Side-chain replacements in a minibinder against NapD

The target is the chaperone NapD from Simiduia.

Target sequence: MATSRIEPAHHIASLVIQFKAEHRTALHHFIDNFTGAEIGVEENSKMVILITSESQQTIVDFIDQVQLRTGVLSANLVYHFSEAETSTQGAQHETA

Starting binder sequence: DEEKKEEIWELIAAIKPLIAIAKRKVRRKAKNPEKRKKWAKKINKIQKQLRKIMKIFLNGDEEDLEELIELLKELIELLQELLAA

Modelled complex:
Amino acid sequence: MATSRIEPAHHIASLVIQFKAEHRTALHHFIDNFTGAEIGVEENSKMVILITSESQQTIVDFIDQVQLRTGVLSANLVYHFSEAETSTQGAQHETA
Amino acid sequence: DEEKKEEIWELIAAIKPLIAIAKRKVRRKAKNPEKRKKWAKKINKIQKQLRKIMKIFLNGDEEDLEELIELLKELIELLQELLAA
């Protein structure tokens, strides 16, 4: 019945977040505890976040949650790459 | 120029995922060990160049923000060429 192999979906997104300096530590704890999220670069109360996940919902959840945090002034999605779940018969998603 | 600084942040934010995609492609599609090593070296050189550009930008060297923008766009082109191969 199941002769195909499933390659999981792959999603990569990046955001630029601007935040109030006094909330930096709380924001860092939030990001450090969010699976798949990492800080790529940070300076002057701005940061680039990279999110990698097998689920698009994880990226949506991160954006929704971080935008509502106290001290986050803006969180703008800059780049989103997605590659759908594939089977052994399926064509792979090309690069974005 | 605040507009140019914003563009630089956006370019950096675009390059980071492109590097991740390129690394993933090397692991998935480059079966030849020597070819994989060559691609990895190219990606590492791009990452090093990005760090140098970010250091100049973040240290407040504002003499030529347009030059930094052009250098960052060149890195994107290199990554896109790698991804197209």

Every structure here is a computed model of target and binder together, and every binding outcome is a prediction, not a measurement.

Each mutant is made from, and compared with, the best design so far, called the incumbent. In the starting binder's first helix, Leu18 rests against the target's Tyr79. How does changing Leu18 to Ser affect recognition of the target?

Prediction: Recognition suffers greatly, and the starting design remains the incumbent. Ser18 only grazes Tyr79, and the binder's Lys16 loses its hydrogen bond to the backbone of target Gly40. A small polar side chain probably cannot cover the aromatic ring as leucine does.

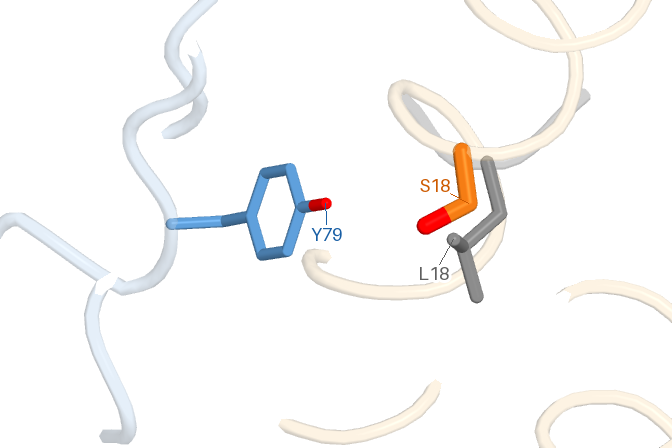
Leu18 to Ser beside target Tyr79, with the old side chain in gray, the new one in orange and target residues in blue. Each close-up shows one of several predicted models, with close polar atoms joined by dashes; a bond that most other predictions lack is treated as absent in the text.

Lys29, also in the binder's first helix, has no lasting contact with the target. If you tried Lys29 to Ile, what outcome would you anticipate?

Prediction: Essentially no change, so the incumbent stays. Ile29 makes no lasting contact either, which likely explains why trading a charge for a hydrophobic group matters so little.

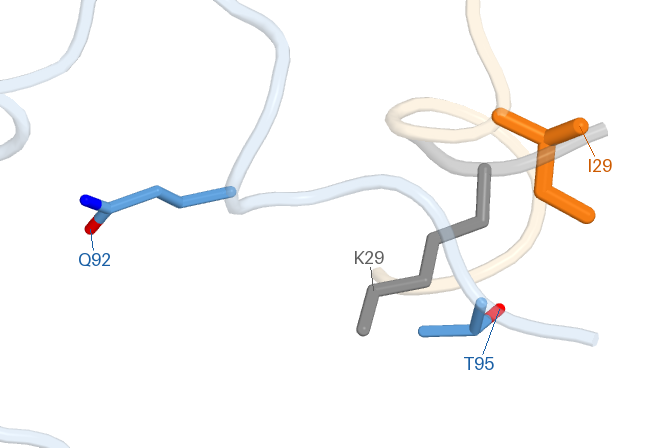
Lys29 to Ile, with target Gln92 and Thr95.

Ala20 in the binder's first helix only brushes the target's Ile12 and Leu50. Does Ala20 to Arg help or hurt?

Prediction: It helps, and this mutant becomes the incumbent. Arg20 forms a salt bridge with target Glu38, a strand residue beyond alanine's reach. The binder's Lys16 now meets target Leu50 but loses its hydrogen bond to Gly40, while binder Arg24 loses its own to target His10. The new charge pair plausibly outweighs those losses.

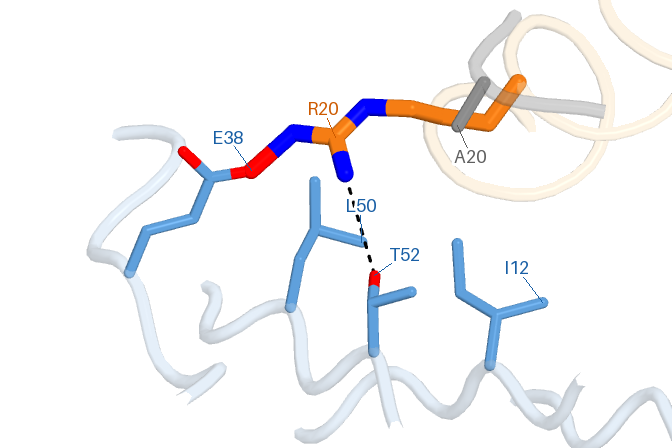
Ala20 to Arg, with target Ile12, Glu38, Leu50 and Thr52.

The binder's Lys29 still has no steady partner on the target. Does the Lys29 to Arg mutant lose affinity?

Prediction: No, modelled affinity is preserved, and the incumbent keeps its lysine. Arg29 finds no steady partner either, suggesting that this position lies outside the working interface.

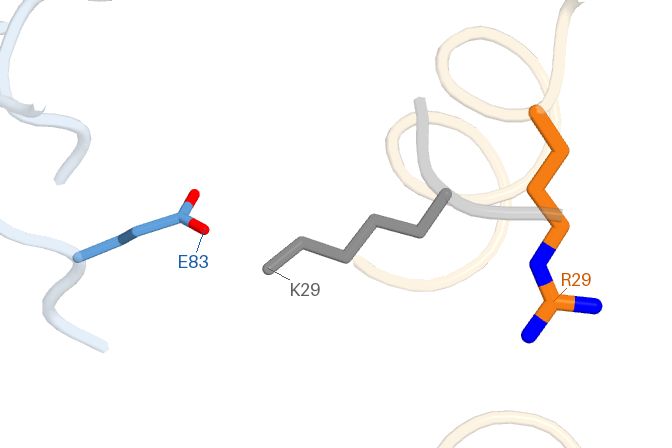
Lys29 to Arg, with target Glu83.

The binder's Arg24 lies against target His10 and forms a salt bridge with target Glu83. What happens to binding when Arg24 is changed to Gln?

Prediction: Binding probably deteriorates, so Arg24 is retained. Gln24 hydrogen-bonds to His10, but both the packing and the salt bridge are gone. A shorter, neutral side chain seems a poor substitute beside this acidic residue.

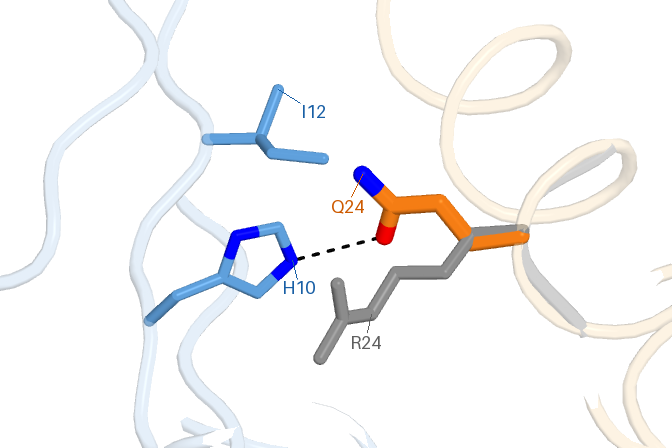
Arg24 to Gln, with target His10 and Ile12 and the old binder laid onto the new pose.

In the binder's second helix, Leu58 leans on the target's Glu43. What effect does Leu58 to Phe have on recognition?

Prediction: Recognition improves, and Phe58 is carried forward. The ring keeps the Glu43 contact and extends to target Val41, although the binder's Met54 loses touch with that valine. A broad, flat side chain probably suits the surface offered by Val41 and the nonpolar stem of Glu43.

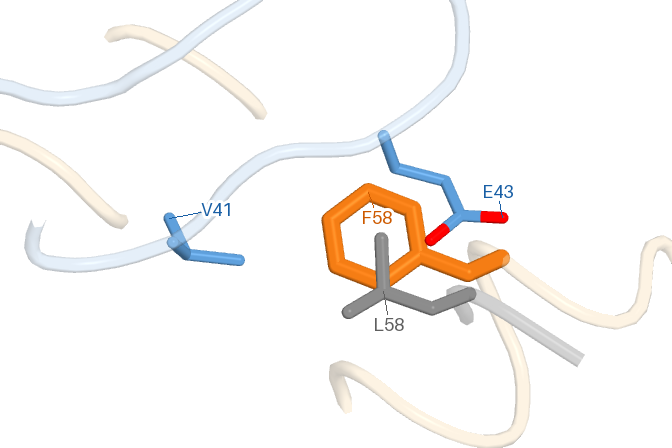
Leu58 to Phe, with target Val41 and Glu43.

The binder's Ala14 makes only glancing contact with target Ser14, Val78 and Tyr79, while its Lys16 sits against target Gly40 and Leu50. What would you expect from Ala14 to His together with Lys16 to Met?

Prediction: An improvement, and both replacements enter the incumbent. His14 settles against Tyr79. Met16 keeps the lysine's contacts and adds target Val41 and Val48, and the binder's Met54 regains Val41. Methionine plausibly fits this hydrophobic patch better than a charged residue, while histidine covers more of the tyrosine than alanine can. Because they arrive together, neither can be given the credit.

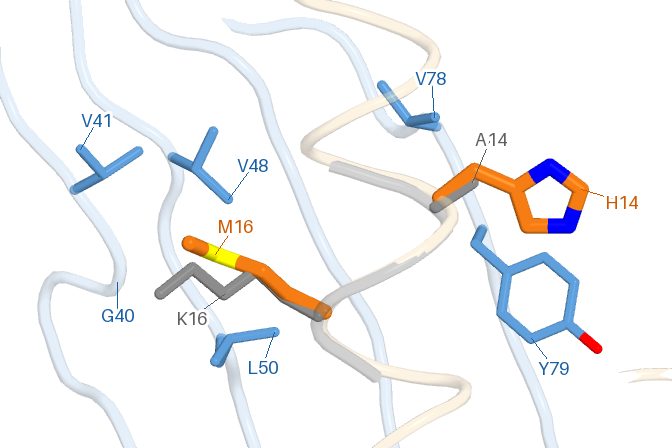
Lys16 to Met and Ala14 to His, with target Gly40, Val41, Val48, Leu50, Val78 and Tyr79.

In the binder's first helix, Glu10 grazes target Val78 and Ile21 contacts target Phe81. Does combining Glu10 to Asp with Ile21 to Leu help or hurt?

Prediction: Neither, and the incumbent stands. Asp10 skims target Val16 and Val78, while Leu21 reaches Ile12 and Tyr79 as well as Phe81. The binder's Pro17 and Arg20 also meet Ile12, and Arg20 meets target Leu50. Both replacements conserve the original chemistry, but the contacts do not explain why the extra packing brings no gain.

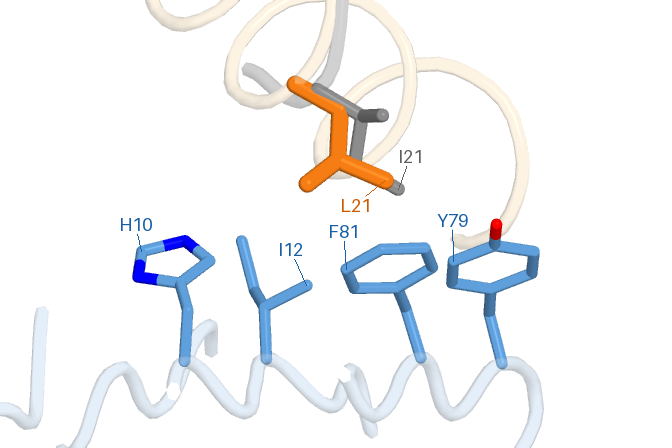
Ile21 to Leu, with target His10, Ile12, Tyr79 and Phe81.

The binder's Ala13 nestles against target Val48 and Val78, with a backbone hydrogen bond to target Ser14. Further along the helix, Arg28 forms a salt bridge with target Glu83. Does a mutant with Ala13 to Arg and Arg28 to Lys lose affinity?

Prediction: Yes, the expected loss is large, and neither replacement is kept. The complex has no reliable modelled arrangement, so new contacts cannot be read. A long, charged arginine may not fit where alanine sits close against valines, whereas lysine at 28 preserves the charge. That makes Arg13 the likelier cause, though this mutant does not separate the two.

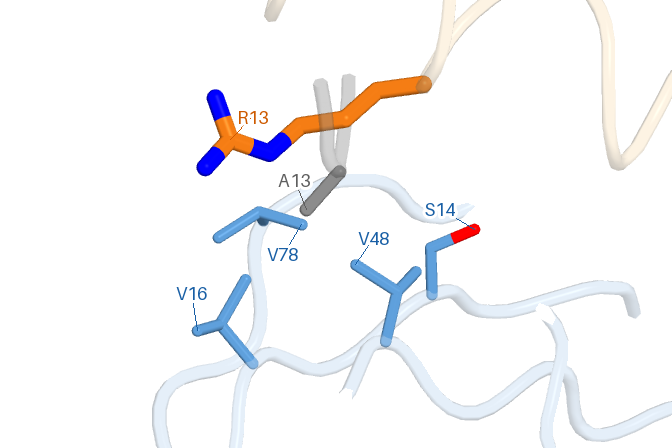
Ala13 to Arg, with target Ser14, Val16, Val48 and Val78.

Glu6, near the start of the binder's first helix, makes no persistent contact with the target. What happens to binding with Glu6 to Asp?

Prediction: Binding probably stays level, and Glu6 remains. Asp6 does form a salt bridge with target Lys46. Perhaps the pair is too exposed to water to contribute much.

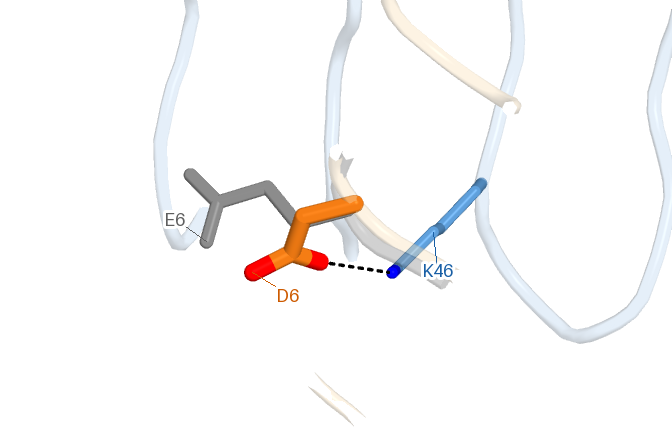
Glu6 to Asp, with target Lys46.

The incumbent's Phe58 covers target Val41 and Glu43. How does Phe58 to Arg affect recognition?

Prediction: Recognition suffers, so Phe58 stays. Arg58 lies along Glu43 and forms a salt bridge with it, and binder Trp9 picks up target Glu42. However, both position 58 and the binder's Met16 lose Val41. Together with the leucine result, this suggests that covering the valine matters more here than pairing with the glutamate's charge.

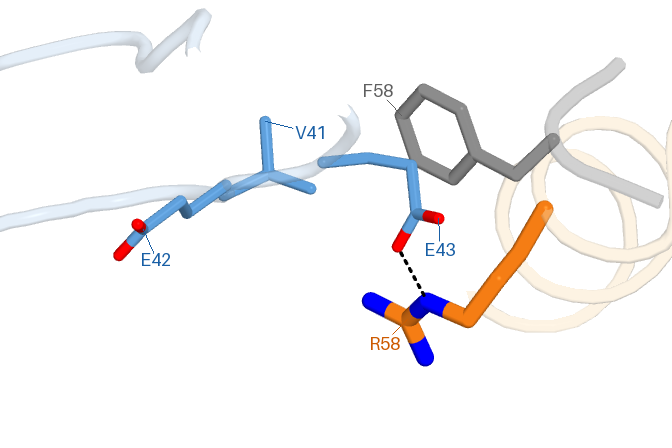
Phe58 to Arg, with target Val41, Glu42 and Glu43.

The binder's Arg28 is paired with target Glu83. If you tried Arg28 to Phe, what would you anticipate?

Prediction: Essentially no change, and the incumbent is kept. Phe28 makes no steady contact with the target, while binder Arg24 gains a salt bridge with target Glu7. The bridge from 28 appears dispensable, or else the new one compensates. This tolerance adds to the suspicion that Arg13 caused the earlier double mutant's decline.

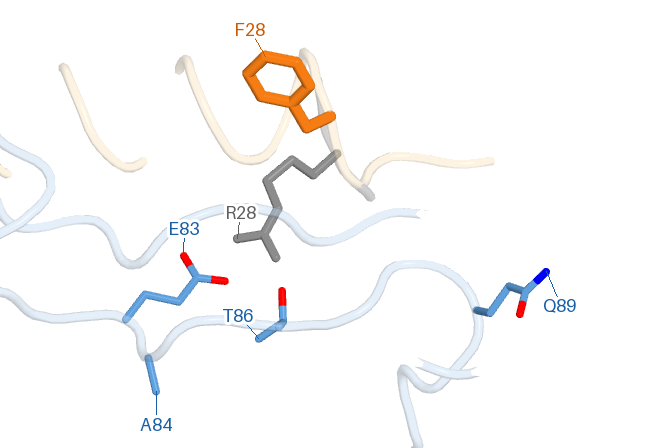
Arg28 to Phe, with target Glu83, Ala84, Thr86 and Gln89.

The binder's Leu18 still rests on target Tyr79. Does Leu18 to Met help or hurt?

Prediction: Neither, so leucine stays. Met18 maintains the contact, and binder Ile21 now touches Tyr79 too. Set beside the serine result, this suggests that the position needs a sizeable hydrophobic side chain, with some freedom in shape.

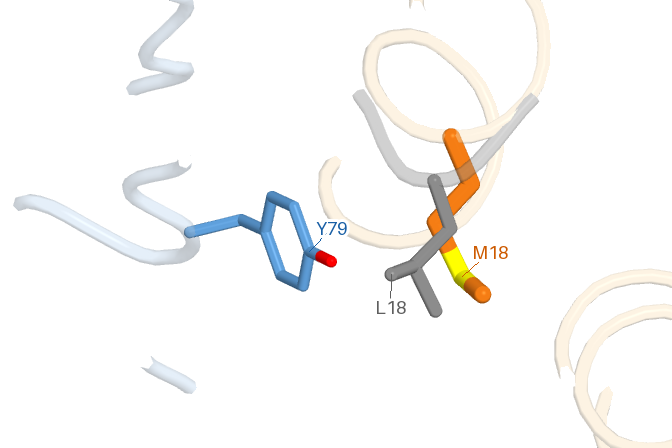
Leu18 to Met, with target Tyr79.

The binder's Glu10 has only its faint contact with target Val78. Does the Glu10 to Thr mutant lose affinity?

Prediction: No, computed affinity holds, and the incumbent is unchanged. Thr10 touches Val78 just as lightly, so the negative charge here seems to contribute little.

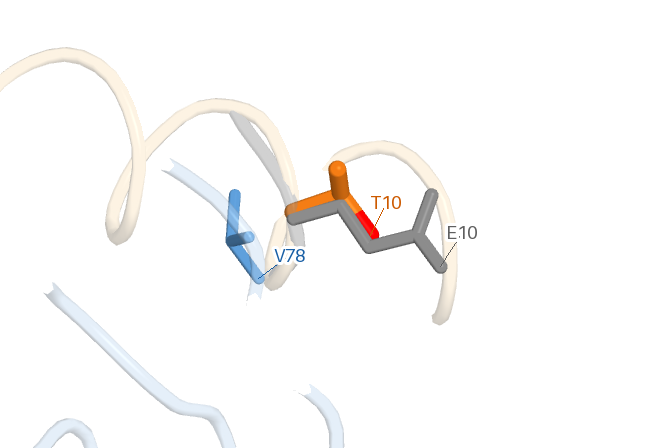
Glu10 to Thr, with target Val78.

With binder Glu10 skimming target Val78 and binder Arg28 bridging to target Glu83, what happens to binding under Glu10 to Tyr plus Arg28 to Tyr?

Prediction: Binding probably stays level, and neither is adopted. Tyr10 lies across target Val16, Asn76 and Val78 and hydrogen-bonds to Asn76, whereas Tyr28 has no stable partner. The binder's Glu6 also pairs with target Lys46, and its Arg20 meets target Ile12. Gains and losses could cancel, but the earlier mutants suggest that both positions are simply tolerant.

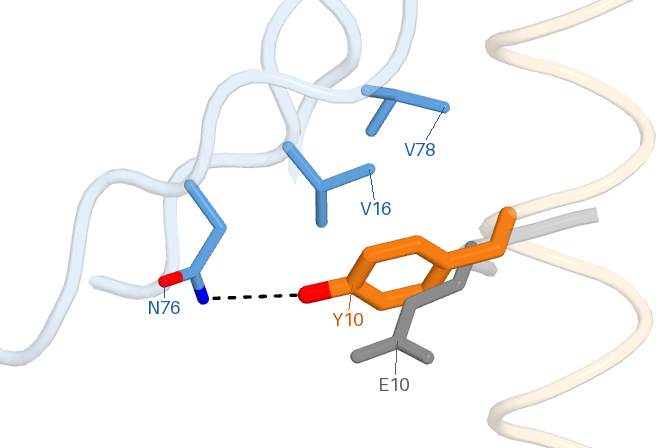
Glu10 to Tyr, with target Val16, Asn76 and Val78.

The incumbent's His14 sits against target Tyr79. What does His14 to Lys do to recognition?

Prediction: Recognition looks essentially the same, and His14 is retained. Lys14 also lies against Tyr79, presumably using its hydrocarbon stem, so a ring does not appear necessary.

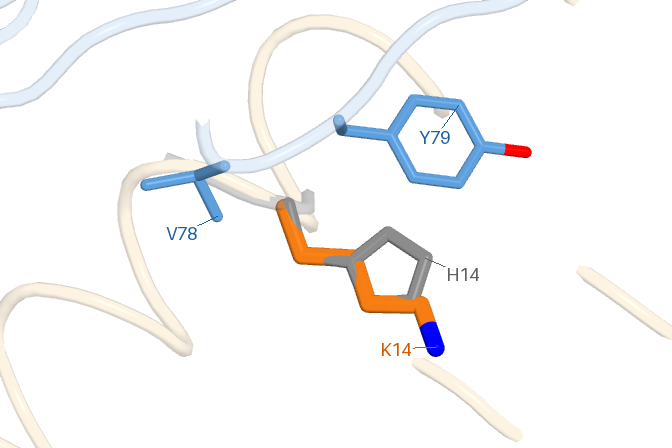
His14 to Lys, with target Val78 and Tyr79.

Trp9, in the binder's first helix, spreads over target Glu43, Lys46, Met47 and Val48. What outcome would you anticipate from Trp9 to Lys?

Prediction: A large decline, so Trp9 stays. The mutant cannot be placed on the target with confidence. A slender, flexible lysine probably cannot replace the broad indole surface, and it would put a positive charge near Lys46.

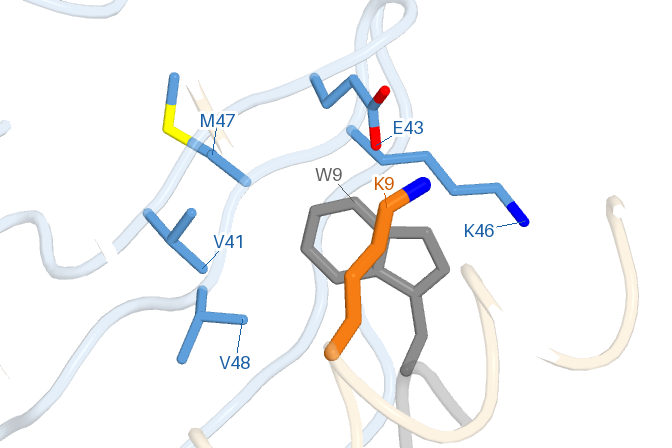
Trp9 to Lys, with target Val41, Glu43, Lys46, Met47 and Val48.

The best design overall carries Ala14 to His, Lys16 to Met, Ala20 to Arg and Leu58 to Phe. It is predicted to bind far better than the starting design, and its interface is modelled with confidence.

Final binder sequence: DEEKKEEIWELIAHIMPLIRIAKRKVRRKAKNPEKRKKWAKKINKIQKQLRKIMKIFFNGDEEDLEELIELLKELIELLQELLAA

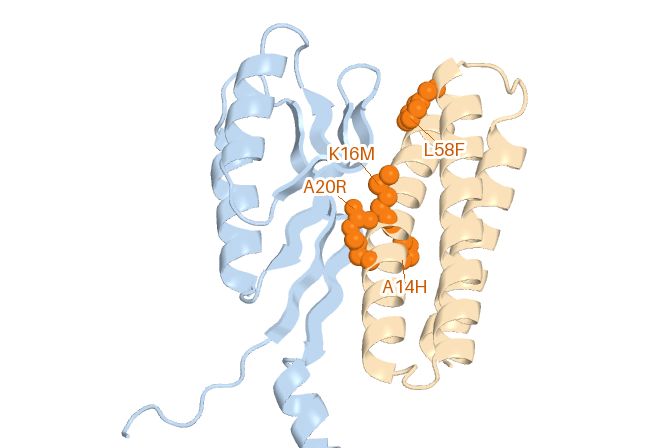
The final complex, with the target in pale blue, the binder in pale orange and the side chains that differ from the start as orange spheres.

Against NapD, the predictions favor a helix that lays hydrophobic side chains across the target's strands, supported by a second helix. They favor a large aromatic at binder position 9 over target Lys46, Met47 and Val48, leucine or methionine at 18 against Tyr79, and phenylalanine at 58 over Val41 and Glu43. Methionine at 16, against Val41, Val48 and Leu50, is favored jointly with histidine at 14, where lysine serves about as well. Position 13, close against Val48 and Val78, is probably best kept small. Binder Pro17, Ile21 and Met54 complete the modelled packing, though their separate contributions are untested.

The predictions also favor arginines at binder positions 20 and 24, facing target Glu38 and Glu83, while positions 6, 10, 28 and 29 tolerate the replacements tried. They argue against a small polar residue at 18, lysine at 9, glutamine at 24 and, less certainly, arginine at 13. An added salt bridge does not ensure better predicted binding, particularly when, as at 58, it comes at the expense of hydrophobic contact.